Scientist: Which surface does this minibinder cover? The target is a tail assembly chaperone from Acetobacteraceae.

Target: MADIASFRRNVDAAKAGVIVTTGPEWDNMKLRVRPQNEAFDDALARAKSDLVRQARSEGRLKPREGYEQLPISERQALGNRVCLEQLFVEPVEVTMGGVPVTAAQYRELAQTAEFADLMDAVWAAVEIATSQRRVQVETAKGNSSPPSNDTSNGAALPA

Starting binder: MSPDHRERIKAAFLRLFLVRARSFEAELRRRGYDTSEFEEHYPEWFDEFYAENGSGLPNLLEFLRAKARRLLAR

Predicted complex (target, then binder):
């Protein structure tokens, strides 16, 4: 008898996020983040398209130029903003000068040059969370499946 | 930030990159691709990725696919 519970997506982690310890490089700061997901991928794609359209209208890109011709700093800032909007939930037990840091404060600080380390911490936490989900999926597949065309782990190559 | 701190951050991202790259390699191997030469390229791939992207990892999968496509086409 097959039990389909093993196929259940972890909806709670996708919505509420997971707490991740970032590592000694960030004093083991804890952040609540969501693993990278389709909503993030879609939001990033839309943001890239909007930025290109805006840059063309302002004369910063030629009509045939695309996202890759924008300055690296602009592309990084866009990715950071979308990550904070879609994947960052809140700091966990984080203080500044003894005062708890709110999610809104963290998002604002992380987008400044002075606190770029806070943005790096978010990206690291997101990757840790994403990799933990991928290990869970790969373990289930490795126990039961022959090779497949499933691209959810990103391994498929287009023909 | 200090140069030493920046290098610790880069090292942290290298560790995360390697976890993702090895997971990607394992999946390709399960699908029957010859991935035997992948690991020797990971330091070079990371340096290239990091120079273009810094700490932002949203393009990592697309990057790995492009690199794999090139190696497997040889």

Colleague: The binder's first helix lies across the target's Glu25, Trp26 and the helix carrying Asp117 to Arg134. A binder loop reaches toward the target's Lys48, and other contacts involve the target's C-terminal tail. The structures and binding effects we discuss all come from computation, not measurement.

Scientist: The first round changes the binder's phenylalanine 13 to arginine and leucine 16 to methionine.

Colleague: Predicted affinity falls sharply, and no reliable pose emerges. Phe13 normally rests against the target's Trp26, Asp120, Trp123 and Ala124, and Leu16 against Ala124 and Glu127. Burying a charge among tryptophans is probably costly, though this round cannot separate the mutations.

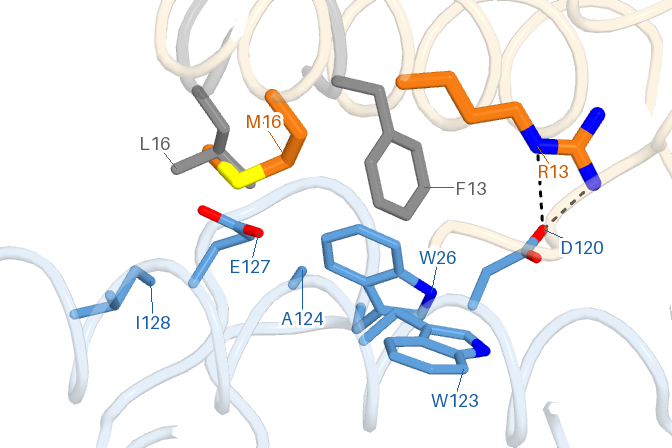
Phenylalanine 13 to arginine and leucine 16 to methionine near Trp26, Trp123 and Ala124, with old side chains gray, new ones orange and target residues blue. The close-ups each come from a single predicted structure, whose polar contacts are dashed; the text goes by what most predictions agree on, which may be fewer bonds.

Scientist: What about methionine 1 to lysine with arginine 15 to histidine?

Colleague: The pair is predicted to be harmless but no help, so it is dropped. Lys1 touches the target's Asp117 as methionine does. His15 loses arginine's salt bridge to the target's Glu25, while the binder's Ser23 gains a hydrogen bond to Asn153.

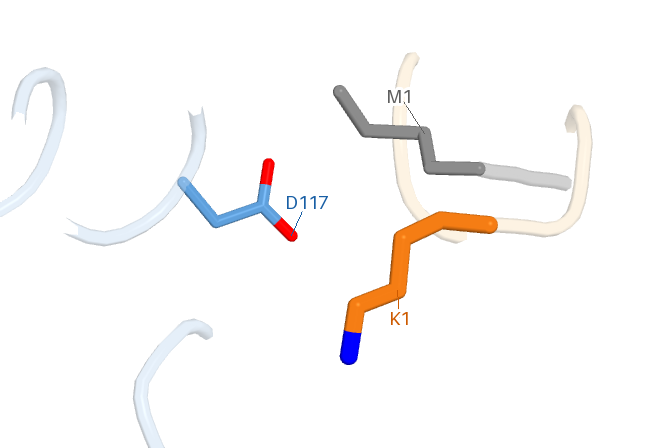
Methionine 1 to lysine beside the target's Asp117.

Scientist: And methionine 1 to lysine alone?

Colleague: Predicted affinity hardly moves, and we keep the starting design. Lysine now forms a salt bridge with the target's Asp117, but an ion pair at a chain end, probably mobile and exposed, may be worth little.

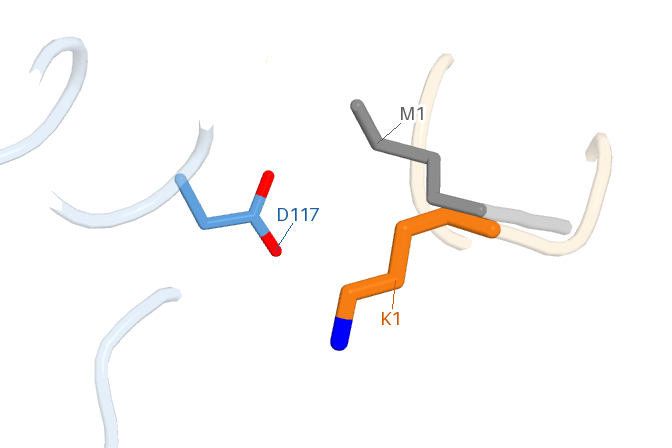
Methionine 1 to lysine, with the target's Asp117.

Scientist: Next comes leucine 28 to tyrosine.

Colleague: That is predicted to be neutral and isn't kept. Leucine touches Ala155 and Leu157 in the target's tail, whereas tyrosine finds no lasting partner. Those contacts seem dispensable.

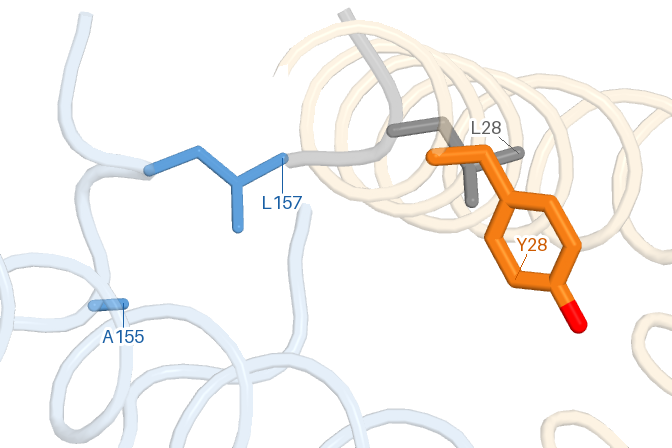
Leucine 28 to tyrosine near the target's Ala155 and Leu157.

Scientist: Valine 19 to leucine, plus glutamate 52 to phenylalanine?

Colleague: This is a poorer predicted binder. Leu19 sits more firmly against the target's Ser131, while Phe52 only grazes Ile72 and Arg75, much like glutamate. Removing an acid near the target's Arg75 could hurt, but the contacts don't settle the cause.

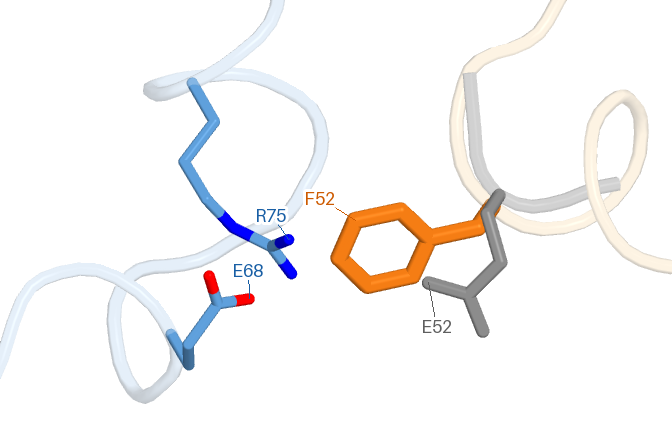
Glutamate 52 to phenylalanine near the target's Glu68 and Arg75.

Scientist: How does phenylalanine 24 to tryptophan fare?

Colleague: Predicted affinity is about level, so phenylalanine stays. The larger ring trades the target's Ala155 for Leu157 and Pro158, and the binder's Glu27, Leu28 and Arg31 also reach Pro158. Extra packing on this tail brings no evident gain.

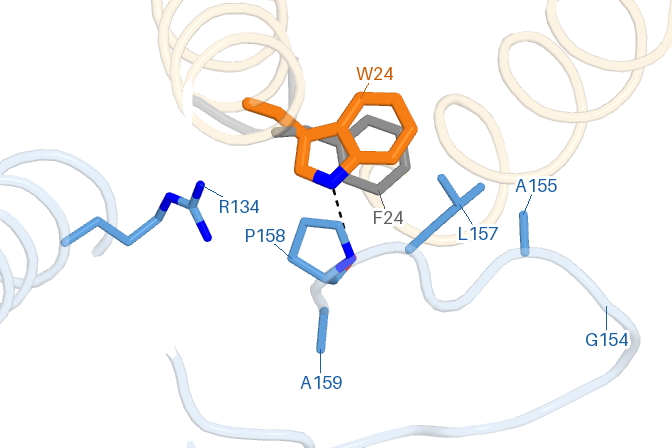
Phenylalanine 24 to tryptophan near the target's Ala155, Leu157 and Pro158.

Scientist: Take arginine 20 to glutamine with alanine 68 to phenylalanine.

Colleague: Together they are predicted to destabilize the complex severely, leaving its arrangement uncertain. Arg20 forms a salt bridge with the target's Glu127, despite lying near the positive Arg134, and neutral glutamine cannot replace that. Ala68 only brushes the target's Leu157, but a bulky ring there could also be responsible.

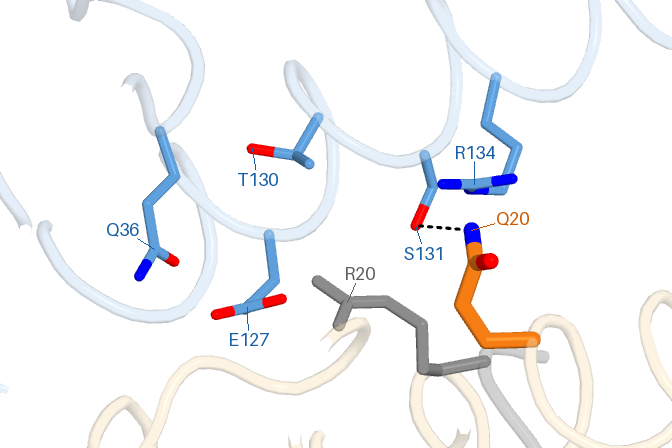
Arginine 20 to glutamine near the target's Glu127 and Arg134.

Scientist: What does phenylalanine 13 to glutamate do?

Colleague: It gives a far poorer predicted binder, with no dependable pose. An acid replaces the ring between the target's Trp26 and Trp123, close to the acidic Asp120. Both charged replacements tried here appear in much poorer variants, suggesting that this spot needs a nonpolar group.

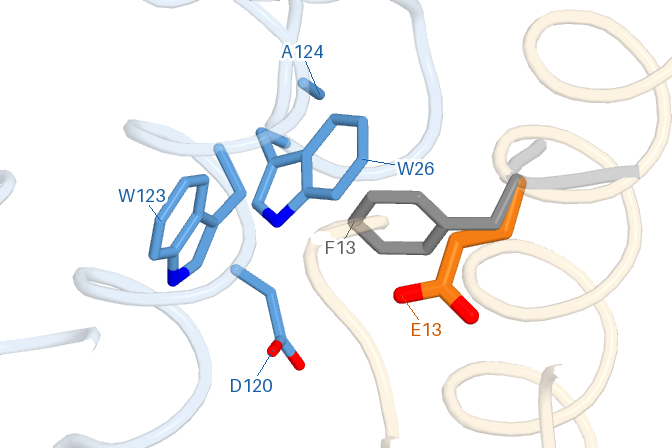
Phenylalanine 13 to glutamate, laid onto the earlier pose beside the target's Trp26, Asp120, Trp123 and Ala124.

Scientist: And arginine 31 to isoleucine?

Colleague: That is predicted to be very harmful, and the binder has no convincing placement. Arginine lies against the target's Asp150 and Ala156. Losing a positive charge near that acid may matter, but these modest contacts don't explain so large a drop.

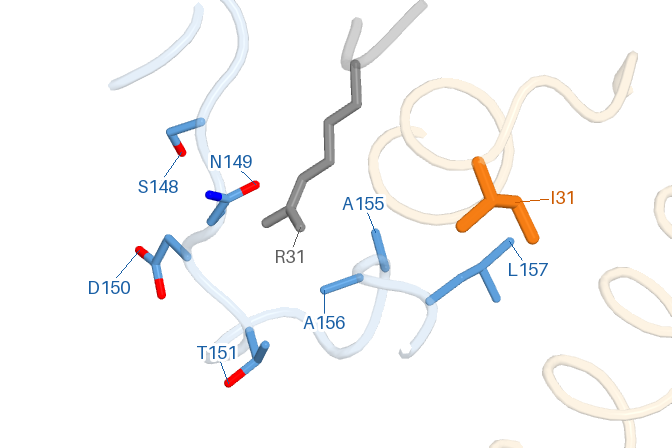
Arginine 31 to isoleucine, overlaid on the earlier pose near the target's Asp150 and Ala156.

Scientist: Now serine 55 to glycine and asparagine 59 to aspartate.

Colleague: Predicted affinity rises, making this the best design so far, and both mutations carry forward. Position 59 exchanges a hydrogen bond with the target's Lys48 for a salt bridge. Gly55 gives up serine's hydrogen bond to Asp120 and only skims Asp120 and Trp123. The charge pairing is a plausible reason, though neither mutation is tested alone.

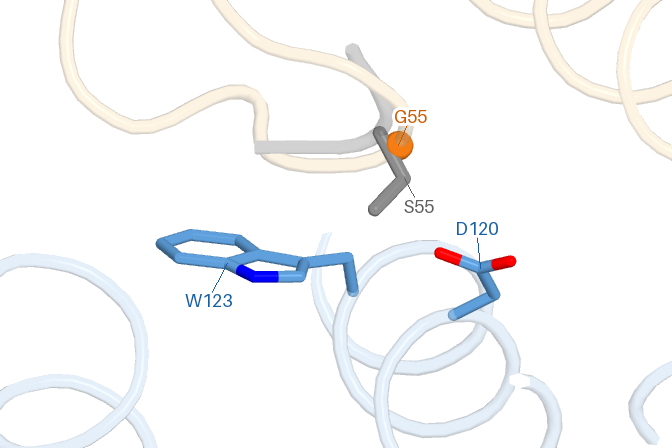
Serine 55 to glycine near the target's Asp120 and Trp123.

Scientist: On that design, what about leucine 57 to phenylalanine?

Colleague: It is predicted to stabilize the complex and joins the best design so far. Both side chains lean on the target's Glu127, so no new partner explains the gain. The broader ring may cover the nonpolar part of that side chain better.

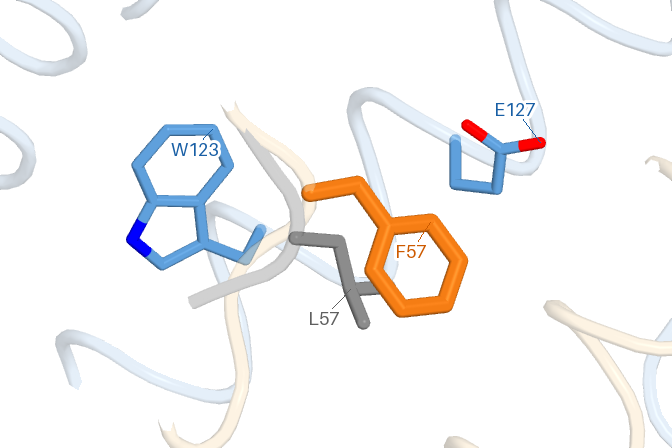
Leucine 57 to phenylalanine beside the target's Trp123 and Glu127.

Scientist: Arginine 30 to histidine?

Colleague: Predicted binding is essentially unchanged, and arginine remains. It only grazes the target's Glu138, and histidine holds no contact, so there is apparently little to lose. The binder's Tyr33 gains a hydrogen bond to the target's Leu157 backbone, without net benefit.

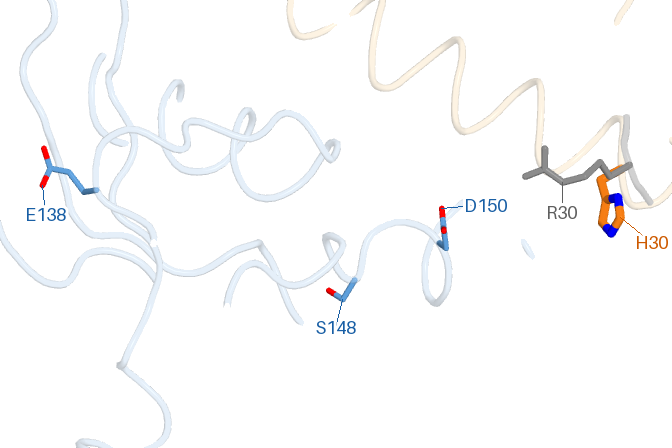
Arginine 30 to histidine near the target's Glu138, Ser148 and Asp150.

Scientist: Suppose we change leucine 16 to glutamate and glutamate 52 to leucine.

Colleague: Predicted affinity drops steeply, and no trustworthy pose remains. Leu16's place against the target's Ala124 and Glu127 would go to an acid, inviting repulsion. Glu52 by now has a salt bridge to the target's Arg75, which leucine cannot make, and a backbone hydrogen bond to Gln76. Either mutation could do the damage.

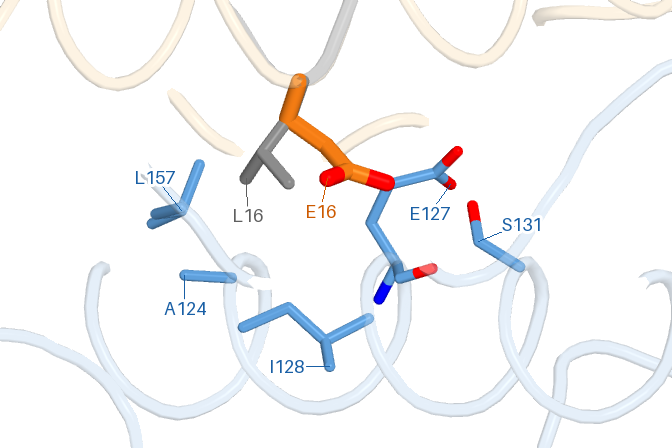
Leucine 16 to glutamate, placed on the earlier pose near the target's Ala124, Glu127 and Ile128.

Scientist: What happens with phenylalanine 24 to leucine and glycine 54 to alanine?

Colleague: The combination is predicted to be harmful. Position 24 now has no persistent target contact with either residue. Ala54 keeps glycine's light touch on the target's Gln76 and adds one on Asp120. The contacts explain little, though the binder's loop may need glycine's flexibility.

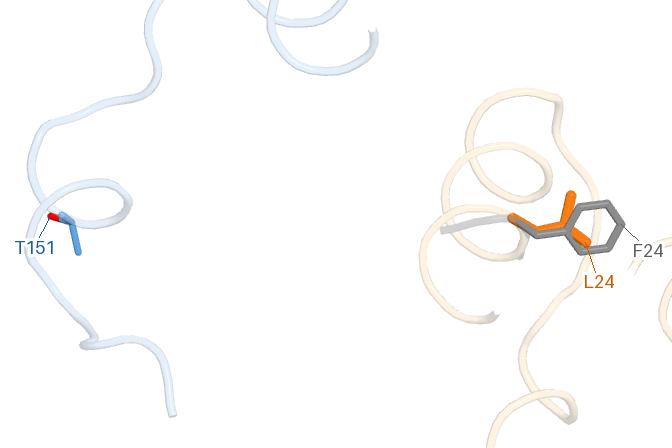
Phenylalanine 24 to leucine near the target's Thr151.

Scientist: And isoleucine 9 to phenylalanine?

Colleague: The result is a much poorer predicted binder. Isoleucine fits against the target's Trp26 and Asp120. The ring instead meets Glu25, Trp26 and Asp117, and the binder's His5 loses its hydrogen bond to Asp117, which suggests crowding.

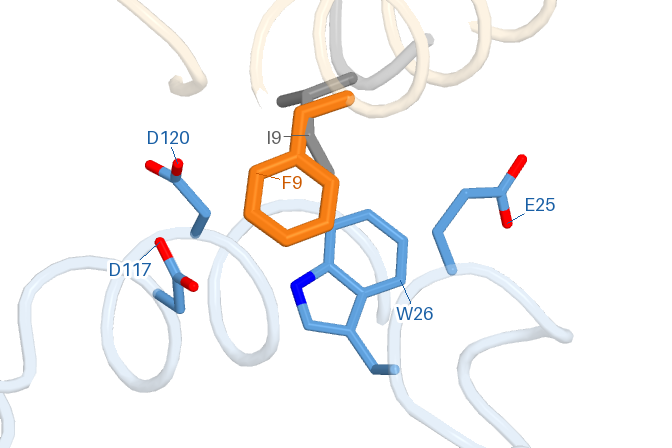
Isoleucine 9 to phenylalanine among the target's Glu25, Trp26, Asp117 and Asp120.

Scientist: How about histidine 5 to serine with phenylalanine 57 to glutamate?

Colleague: They are predicted to destabilize the complex greatly. Ser5 scarcely reaches the target's Asp117, losing histidine's hydrogen bond, and Glu57 leaves Glu127, plausibly through like-charge repulsion. The binder's Glu52 also loses its backbone bond to Gln76. Pro58 gains contacts with the target's Gln36, Phe40 and Leu44, evidently without compensating.

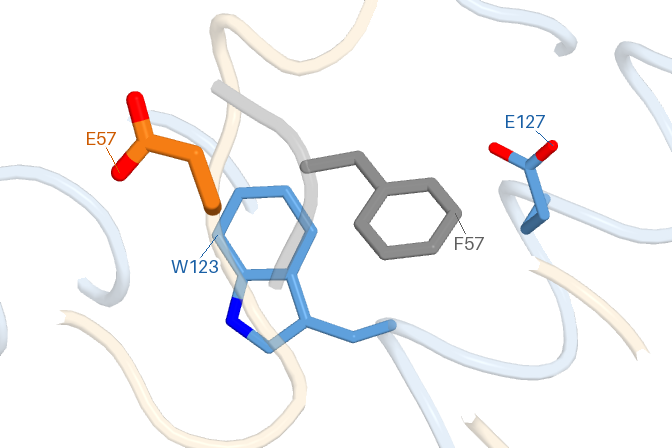
Phenylalanine 57 to glutamate near the target's Trp123 and Glu127.

Scientist: Then proline 58 to glycine?

Colleague: This is predicted to be helpful, giving a new best design so far. Proline rests on the target's Trp123, whereas glycine makes a backbone hydrogen bond to Gln36. Removing proline's ring frees a backbone NH and loosens the loop, which may let it settle more favorably.

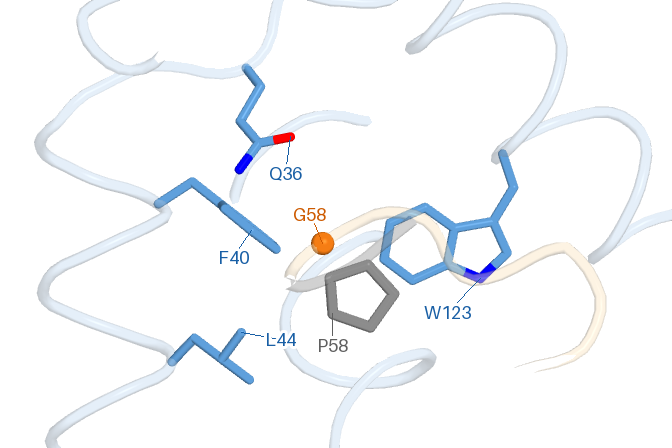
Proline 58 to glycine near the target's Gln36, Phe40, Leu44 and Trp123.

Scientist: With that loop in place, what does isoleucine 9 to phenylalanine do?

Colleague: Predicted affinity falls a long way, so isoleucine stays. Here it contacts the target's Trp26, while phenylalanine also presses on Glu25, Asp117 and Asp120. The pose shifts, and although the binder's Arg8 gains a salt bridge to Asp117, Gly58 loses its bond to Gln36. The ring seems too bulky in both settings.

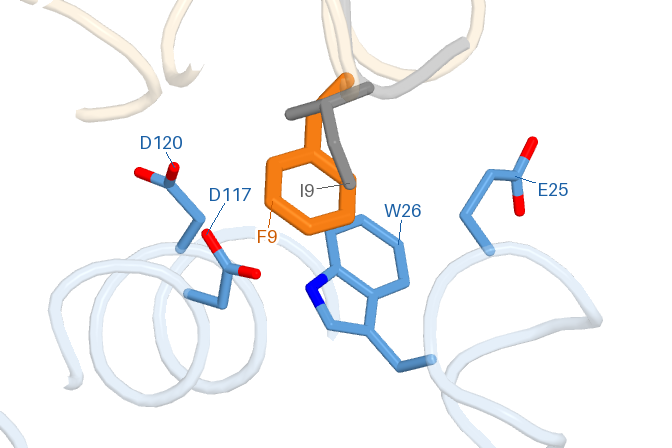
Isoleucine 9 to phenylalanine, with the target's Glu25, Trp26, Asp117 and Asp120.

Scientist: Which design is best overall?

Colleague: The one combining serine 55 to glycine, leucine 57 to phenylalanine, proline 58 to glycine and asparagine 59 to aspartate, all in one loop. It is a far better predicted binder than the start, with a confidently modelled interface.

Final binder: MSPDHRERIKAAFLRLFLVRARSFEAELRRRGYDTSEFEEHYPEWFDEFYAENGGGFGDLLEFLRAKARRLLAR

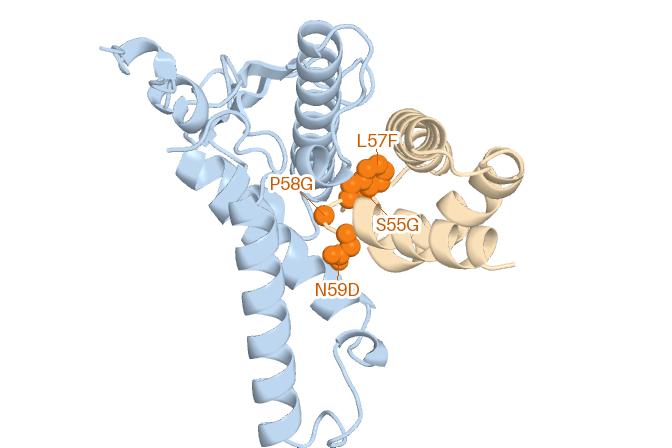
The final complex, with the target pale blue, the binder pale orange and side chains that differ from the start as orange spheres.

Scientist: So what does this target want from a binder?

Colleague: The predictions favor a nonpolar helix face, with Ile9, Phe13 and Leu16 covering the target's Trp26, Trp123 and Ala124. Around it, the binder's His5 bonds to Asp117, Arg20 pairs with Glu127, and Glu52 with Arg75, though those positions change only in paired mutations. In the loop, they favor an aromatic residue at 57 against the target's Glu127, glycine at 58 by Gln36, and, as a pair, glycine at 55 with an acid at 59 facing Lys48.

They argue against charge at binder position 13, probably against acids at 16 and 57, and against a bulky ring at 9. Extra contacts with the target's tail or from the binder's N-terminus bring no predicted gain, although Arg31 appears worth keeping.